# Side-chain replacements in a minibinder for a DUF4258 protein

The target was a DUF4258 domain-containing protein from Hymenobacteraceae.

Target sequence: MGFESKIYFSGNAQIQKEIQQILINQKSFYKREILDGHLNLEFRENKVPEGMPYIIAIIEEDGLYICQYVSSKTWNGTNEIISFLKKNKIDFRTEEI

Starting binder: DAALRALLRSASPRQRILIYYLLRFERENREEVGPMPVHVLEANARGYDEARRLLERGGVPELARAAERVRRTFERAAERERRREAAQ

Structure prediction before any mutation:
Amino acid sequence: MGFESKIYFSGNAQIQKEIQQILINQKSFYKREILDGHLNLEFRENKVPEGMPYIIAIIEEDGLYICQYVSSKTWNGTNEIISFLKKNKIDFRTEEI
Amino acid sequence: DAALRALLRSASPRQRILIYYLLRFERENREEVGPMPVHVLEANARGYDEARRLLERGGVPELARAAERVRRTFERAAERERRREAAQ
Repeated sequence: MGFESKIYFSGNAQIQKEIQQILINQKSFYKREILDGHLNLEFRENKVPEGMPYIIAIIEEDGLYICQYVSSKTWNGTNEIISFLKKNKIDFRTEEI
Repeated sequence: DAALRALLRSASPRQRILIYYLLRFERENREEVGPMPVHVLEANARGYDEARRLLERGGVPELARAAERVRRTFERAAERERRREAAQ
């Protein structure tokens, strides 16, 4: 089932901004907004505007939270963020919730 | 409203997302949804049913009734789309 996960890392504002850019560049990216003080990135299959999104990614102080609502497809954003963290030698761990 | 606040304080991120999208859908006051793949419509119906159960357990019955209405909207759309696909 694994449709909730979090990548834990310590990041500063610059790292969070770079992560935001990586995610916004995904083809499925639809919209960003600030909810409860955190940046929420919304992803939608084929830009369908109604109902629940395909993926919500939330940039938090201690990492990146990812909720995938539809379980049938691999979302490339997770791998791109892990690659970024490795390239920049940032310690991280991943946890499925 | 106090019950909703208490529910949101204890809710998981997924649960808060469900409630957020229910409130957003309700502001639009829609009775129908546009064409979507069947699997997306069905996933939405399941999501709003999950929201309904959460809200019932959390003591927010007015919003639980709203979630049920939205669930039915997506279920009707799924049935229409299934019929359309079967006719092809």

All structures and binding effects here were predicted rather than measured, and they may be mistaken.

## Arg24 to Lys

Replacing Arg24 with Lys left predicted binding about the same as for the starting design, the first template. In the binder's second helix, Arg24 formed salt bridges with target Glu33 and Glu42, but also lay near the positive Lys31 and Arg44. Lysine lost the bridges and stayed near Lys31. In such a mixed patch, attraction and repulsion may have roughly cancelled. The template stayed.

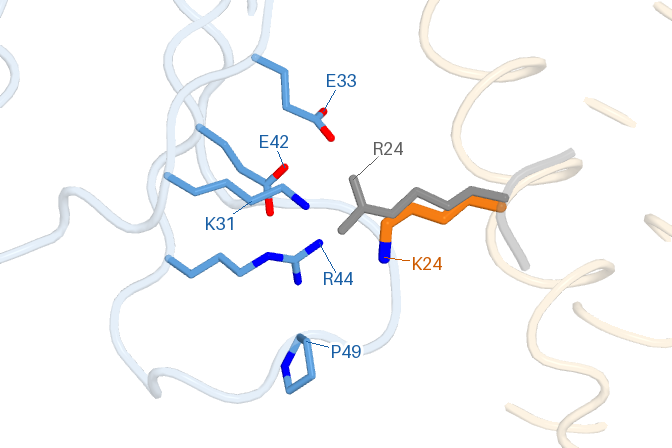
Arg24 to Lys near target Lys31, Glu33, Glu42 and Arg44, with the old side chain gray, the new one orange and target residues blue. Each close-up shows one of several predicted models, with close polar atoms joined by dashes; the text goes by what most predictions agree on, which may be fewer bonds.

## Arg14 to Glu and Glu50 to Arg

Swapping binder Arg14 to Glu and binder Glu50 to Arg did not appreciably change the ranking. Like the arginine, Glu14 in helix 2 lay against target Glu4, Cys67 and Tyr69, and it added hydrogen bonds involving Gly2 and Tyr69. Position 50, in helix 3, went from no lasting contact to touching target Met1. Neither replacement was kept.

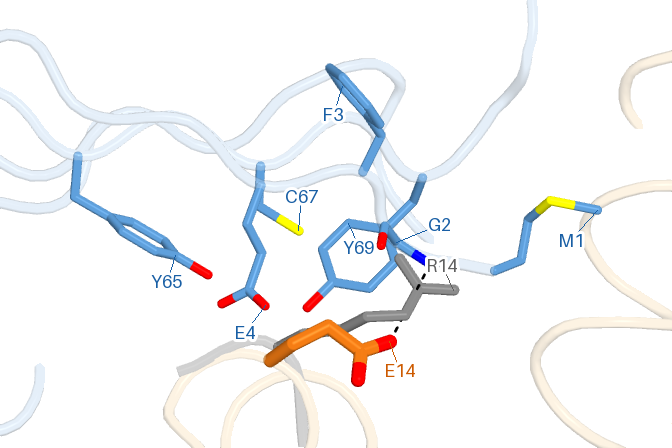
Arg14 to Glu beside target Gly2, Glu4, Cys67 and Tyr69.

## Arg14 to Tyr and Tyr48 to Glu

Changing Arg14 to Tyr and Tyr48 to Glu was predicted to weaken binding, and both were dropped. Tyr14 retained the arginine's neighbors and added hydrogen bonds involving target Gly2 and Tyr65. In helix 3, Tyr48 had covered target Met52, whereas Glu48 only grazed Tyr69; binder Asn44 also lost its packing against Met52. Trading a ring for a charge beside methionine was a plausible cost, though it was not tested alone.

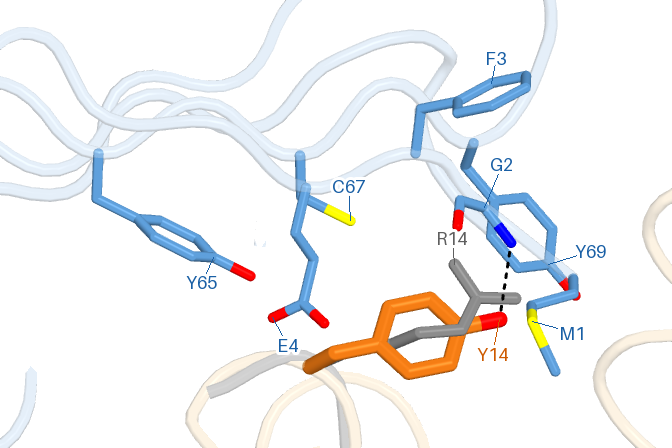
Arg14 to Tyr among target Gly2, Glu4, Tyr65, Cys67 and Tyr69.

## Pro13 to Asp and Arg24 to Val

With Pro13 to Asp and Arg24 to Val, the variant ranked far worse and was discarded. In helix 2, Pro13 had rested on target Tyr65, and Arg24 had paired with Glu33 and Glu42. The variant could not be placed reliably on the target, so its contacts were unknown. Aspartate may have been repelled by nearby target Glu60, but valine could also have been responsible.

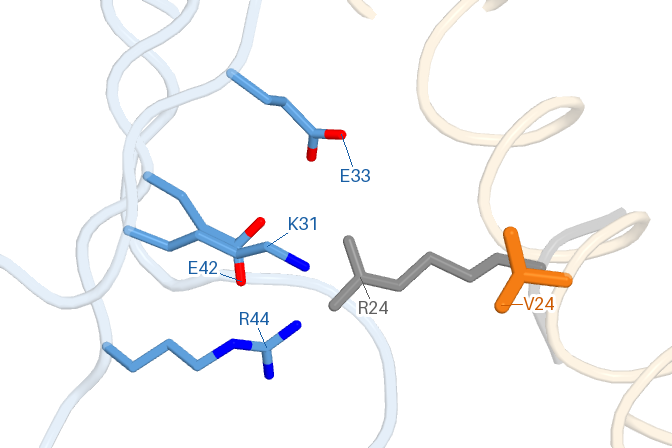
Arg24 to Val, laid onto the earlier design's pose, near target Lys31, Glu33, Glu42 and Arg44.

## Pro13 to Leu and Tyr48 to Met

The calculation was indifferent to Pro13 to Leu combined with Tyr48 to Met, so the template stood. Leu13 kept the contact with target Tyr65 and extended to Ile58, while Met48 only brushed the target's Met52, which the tyrosine had covered. A hydrophobic gain at one site may have offset a loss at the other.

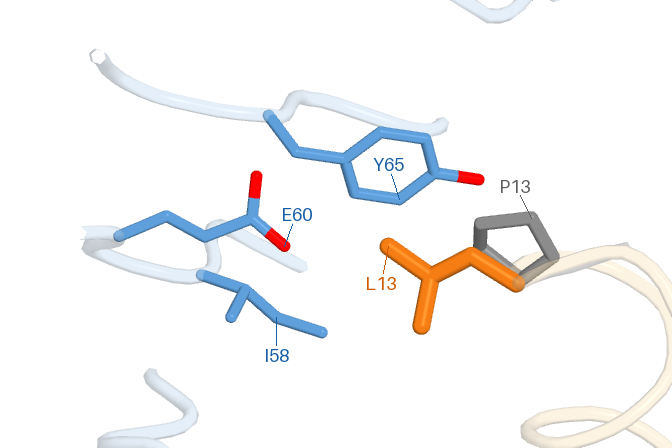
Pro13 to Leu near target Ile58, Glu60 and Tyr65.

## Val40 to Ala and Ala43 to Thr

Predicted binding was weaker after Val40 to Ala and Ala43 to Thr, both in helix 3. Valine's marginal contact with target Glu45 disappeared, and Thr43 sat against Val70 as alanine had. These small changes did not clearly explain the result, although threonine's polar, branched side chain generally suits a helix less well than alanine. Both were dropped.

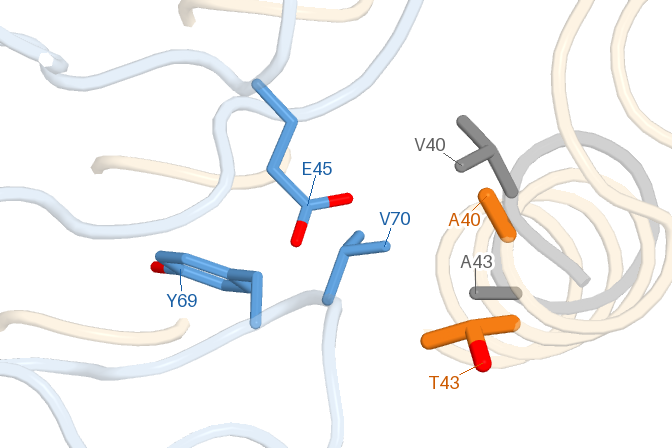
Val40 to Ala and Ala43 to Thr near target Glu45, Tyr69 and Val70.

## Met36 to Gln

Met36 to Gln ranked level with the template and was not adopted. This binder loop residue had leaned on target Val48 and Glu50, and glutamine made only glancing contact with those residues and Asn46. Binder Phe74 meanwhile picked up Glu50. The methionine's packing apparently contributed little.

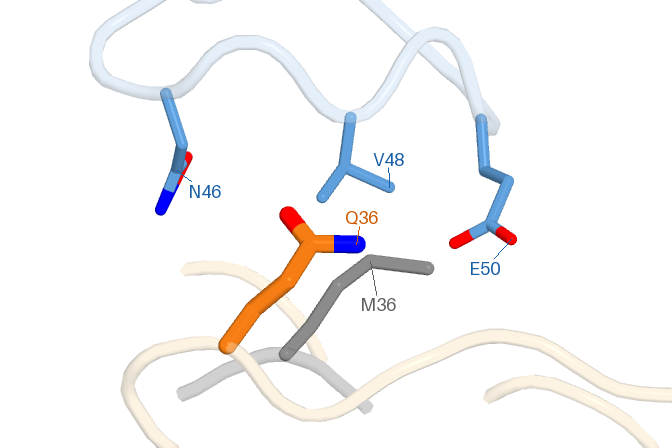
Met36 to Gln beside target Asn46, Val48 and Glu50.

## Asn44 to Val

The model judged Asn44 to Val less likely to bind. From helix 3, the binder's asparagine had nestled against target Gly51 and Met52 and hydrogen-bonded to the Met52 backbone. The variant's binding position was uncertain, but valine's side chain cannot form that bond. This single replacement suggested that the exposed target backbone needed a polar partner, and Asn44 stayed.

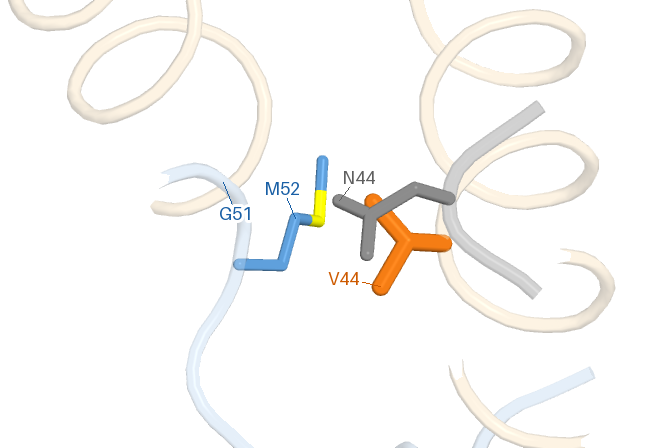
Asn44 to Val next to target Gly51 and Met52.

## Val40 to Ile and Phe74 to Trp

Val40 to Ile together with Phe74 to Trp was predicted to strengthen binding, and this variant became the template. Where valine had just reached target Glu45, isoleucine packed against Glu45 and Val70. In helix 4, the larger ring of Trp74 spread from target Gly51 onto Glu50. Either could have helped by covering more surface, despite the loss of a backbone hydrogen bond between binder Gly34 and target Glu50.

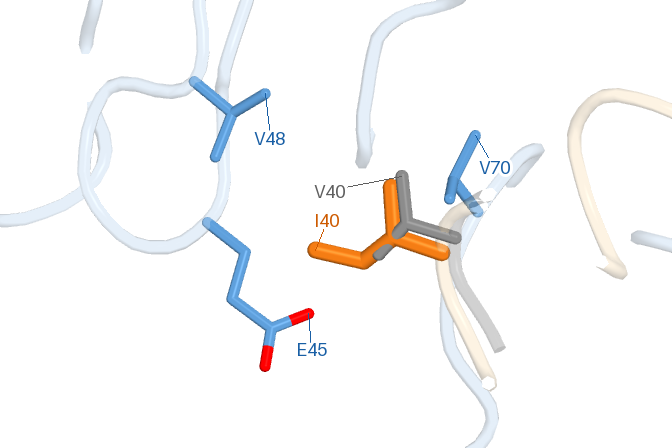
Val40 to Ile near target Glu45, Val48 and Val70.

## Arg16 to Glu and Ile40 to Val

The variant carrying Arg16 to Glu and Ile40 to Val ranked worse, so the template was retained. Arg16 in helix 2 had been on the fringe of target Asp36, and glutamate put a negative charge beside that acid. Val40 gave up Val70 and only skimmed Glu45. This fitted a benefit from isoleucine, but charge repulsion was an equally possible cause.

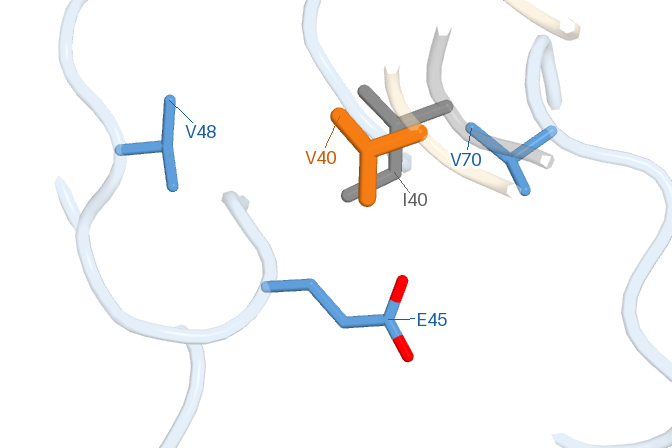
Ile40 to Val near target Glu45, Val48 and Val70.

## Pro13 to Val and Tyr21 to Arg

Pro13 to Val with Tyr21 to Arg was strongly disfavored by the calculation and was set aside. Tyr21 in helix 2 had hydrogen-bonded to target Glu42 while fitting against Met52, Pro53 and Ile56; Pro13 had touched Tyr65. No dependable arrangement emerged for the variant. Putting a charge into the tyrosine's largely hydrophobic site seemed the likelier cause, although Val13 could not be excluded.

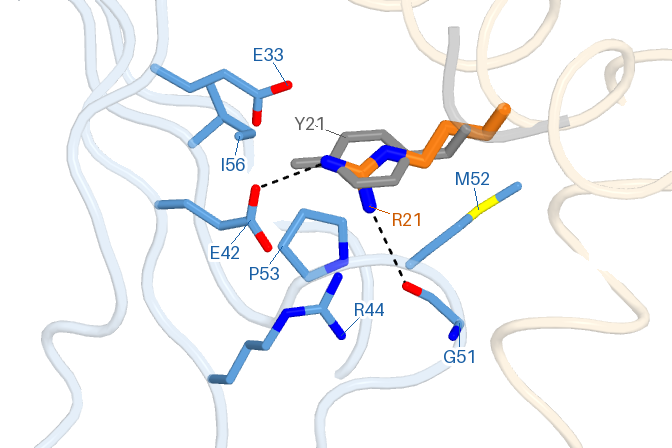
Tyr21 to Arg among target Glu42, Met52, Pro53 and Ile56.

## Pro13 to Arg and Gly34 to Ser

Predicted binding was stronger with Pro13 to Arg and Gly34 to Ser, and both entered the template. Arg13 preserved the packing against target Tyr65 and added a salt bridge to Glu60, although it came near the positive Lys6. In the binder loop, glycine had hardly met target Glu50, whereas serine hydrogen-bonded to it through both backbone and side chain. Each supplied a partner for a target acid, and their contributions were not separated.

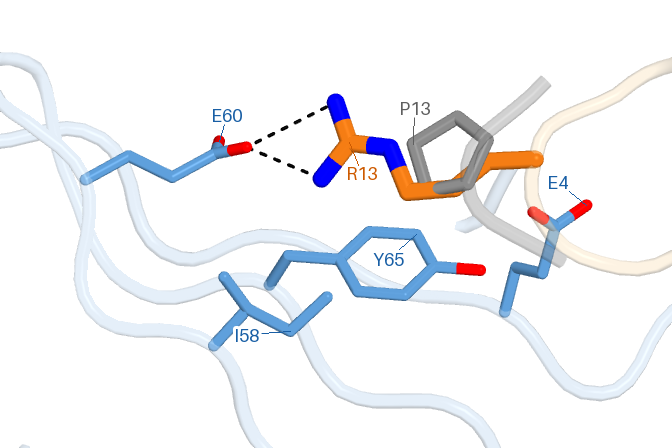
Pro13 to Arg near target Glu4, Ile58, Glu60 and Tyr65.

## Gly47 to Leu

On its own, Gly47 to Leu ranked better and was carried forward. Glycine in helix 3 had scarcely reached target Met52, while leucine settled against both Met52 and Tyr69. It probably filled a vacant hydrophobic space, and it may also have steadied the helix, since leucine favors that conformation much more than glycine does.

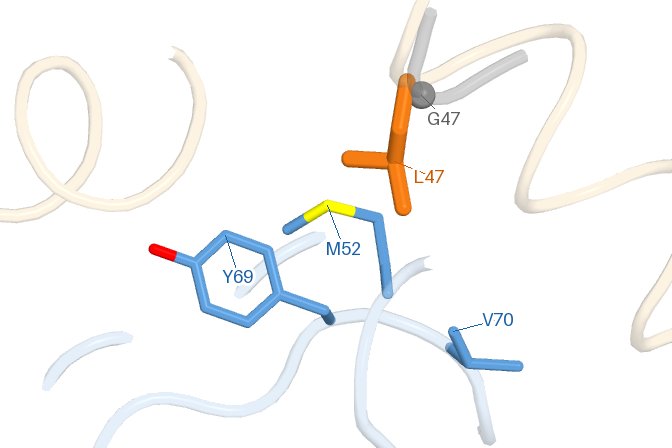
Gly47 to Leu beside target Met52, Tyr69 and Val70.

## Arg13 to Phe and Arg14 to Lys

Replacing Arg13 with Phe and Arg14 with Lys made binding less likely, by the model. Phe13 contacted target His38, Ile58 and Tyr65 but forfeited the Glu60 salt bridge. Lys14 still lay along Glu4, Cys67 and Tyr69 and reached Met1 and Gly2, exchanging hydrogen bonds with Glu4 and Gln68 for one with Gly2. The added packing apparently did not repay the lost polar contacts, and both arginines stayed.

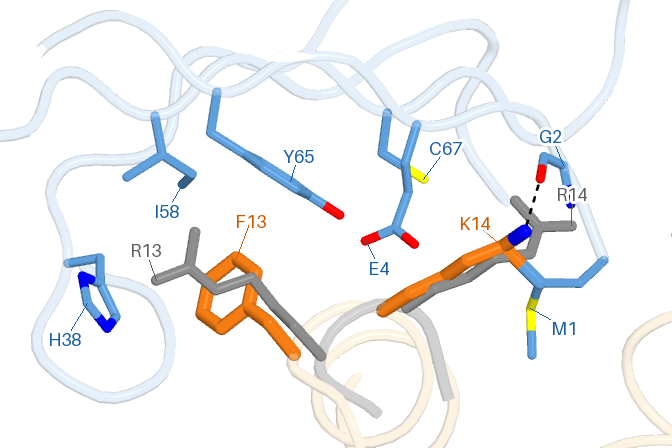
Arg13 to Phe and Arg14 to Lys with target Gly2, Glu4, His38, Ile58, Tyr65 and Cys67.

## Leu18 to Lys and Arg30 to Ala

The calculation disfavored Leu18 to Lys paired with Arg30 to Ala, and neither was kept. Lys18 in helix 2 still touched target Met52, but brought a charge to a nonpolar contact. In the binder loop, Arg30 had lain against target Glu50 and formed a salt bridge with it, while alanine fell short of the target. Either change could have accounted for the drop.

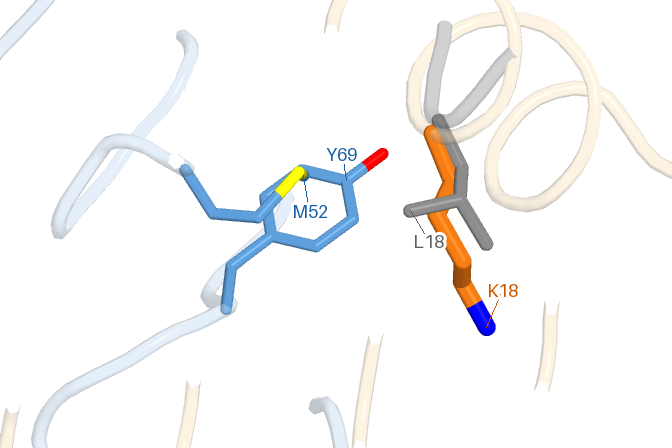
Leu18 to Lys beside target Met52 and Tyr69.

## Met36 to Gln and Arg83 to Glu

Met36 to Gln, now with Arg83 to Glu, again left the ranking essentially unchanged, and the template with it. Glutamine rested against target Val48 as methionine had, and binder Val33 gained contact with Glu50. Position 83 in helix 4 did not engage the target with either charge.

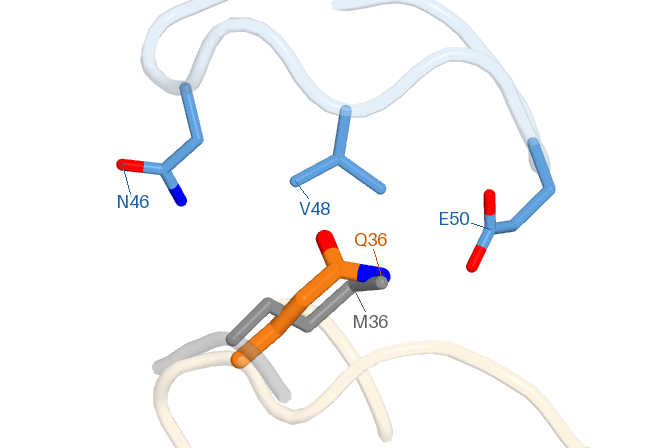
Met36 to Gln near target Asn46, Val48 and Glu50.

## Arg24 to His

Predicted binding held steady with Arg24 to His, which was not adopted. Histidine made no persistent contact, giving up the salt bridges to target Glu33 and Glu42 along with the proximity to Lys31 and Arg44. Binder Asn44 gained contact with Gly51, and Arg14 lost its bond to Gln68. As with lysine, the result suggested that these salt bridges offered little net benefit.

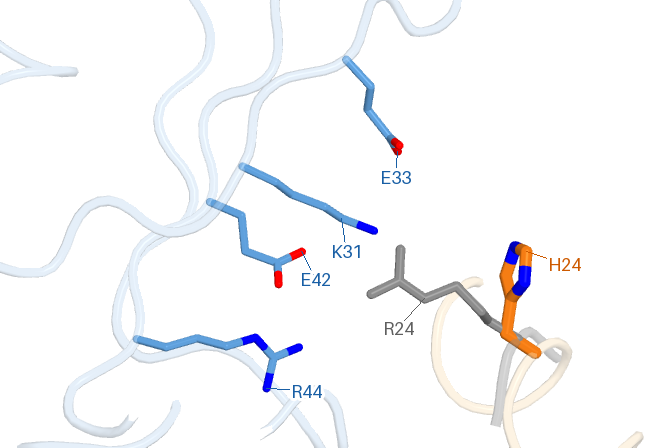
Arg24 to His near target Lys31, Glu33, Glu42 and Arg44.

## Gln15 to Glu and Arg30 to Lys

Gln15 to Glu plus Arg30 to Lys ranked about the same as the template, and neither was retained. Position 15 in helix 2 stayed clear of the target. Lys30 maintained the salt bridge to target Glu50 without arginine's packing, suggesting that a positive charge was sufficient there. Binder Arg14 again lost its bond to target Gln68 without evident cost.

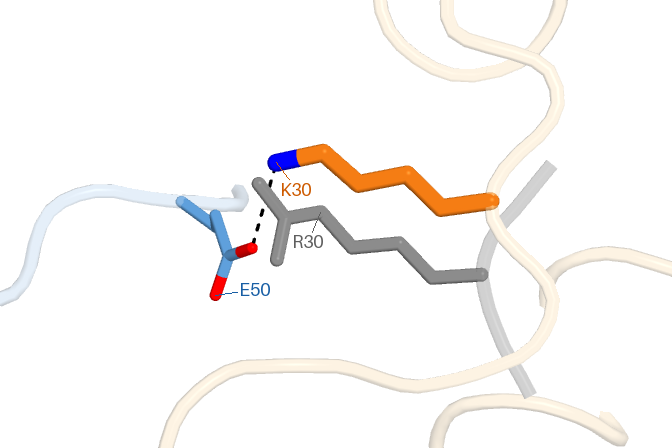
Arg30 to Lys beside target Glu50.

## The resulting design and what the target favored

The best design carried Pro13 to Arg, Gly34 to Ser, Val40 to Ile, Gly47 to Leu and Phe74 to Trp. It ranked far better than the start, and its interface was predicted with confidence.

Final binder: DAALRALLRSASRRQRILIYYLLRFERENREEVSPMPVHILEANARLYDEARRLLERGGVPELARAAERVRRTWERAAERERRREAAQ

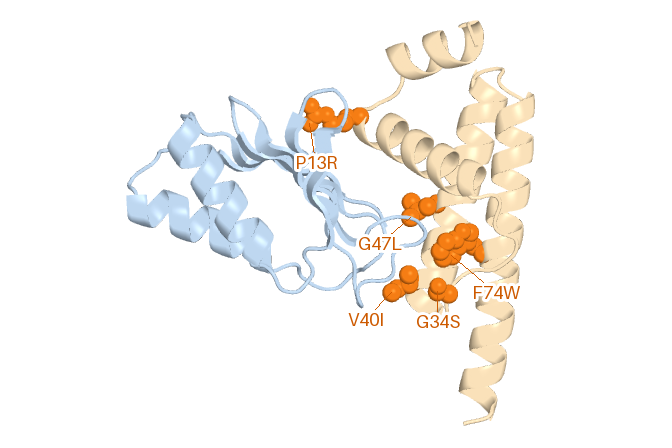
The whole final complex, with the target pale blue, the binder pale orange and side chains differing from the start as orange spheres.

The predictions favored hydrophobic cover around target Met52, supplied by binder Leu18, Tyr21, Leu47 and Tyr48. Leu47 had the clearest support because it was introduced alone. Tyr21 also hydrogen-bonded to target Glu42, and Asn44 appeared to be needed as a polar partner for the Met52 backbone. Larger side chains were favored as a pair at binder positions 40 and 74, with isoleucine against target Val70 and tryptophan over Glu50 and Gly51.

Around that center, the favored designs matched target acids with positive or hydrogen-bonding groups: Arg13 for Glu60, and Ser34 plus arginine or lysine at position 30 for Glu50. Binder Arg14 along target Cys67 and Tyr69, and Tyr20 against Glu33 and Leu35, extended the interface, though the former tolerated glutamate in one paired variant and the latter was never varied. Position 24 accepted lysine or histidine, and position 36 accepted glutamine.

The calculation argued against valine at binder position 44. With less certainty, because the replacements came in pairs, it also argued against charges at positions 18, 21 and 48, acids at 13 and 16, a smaller side chain at 40, and removing the salt bridges to target Glu50 and Glu60.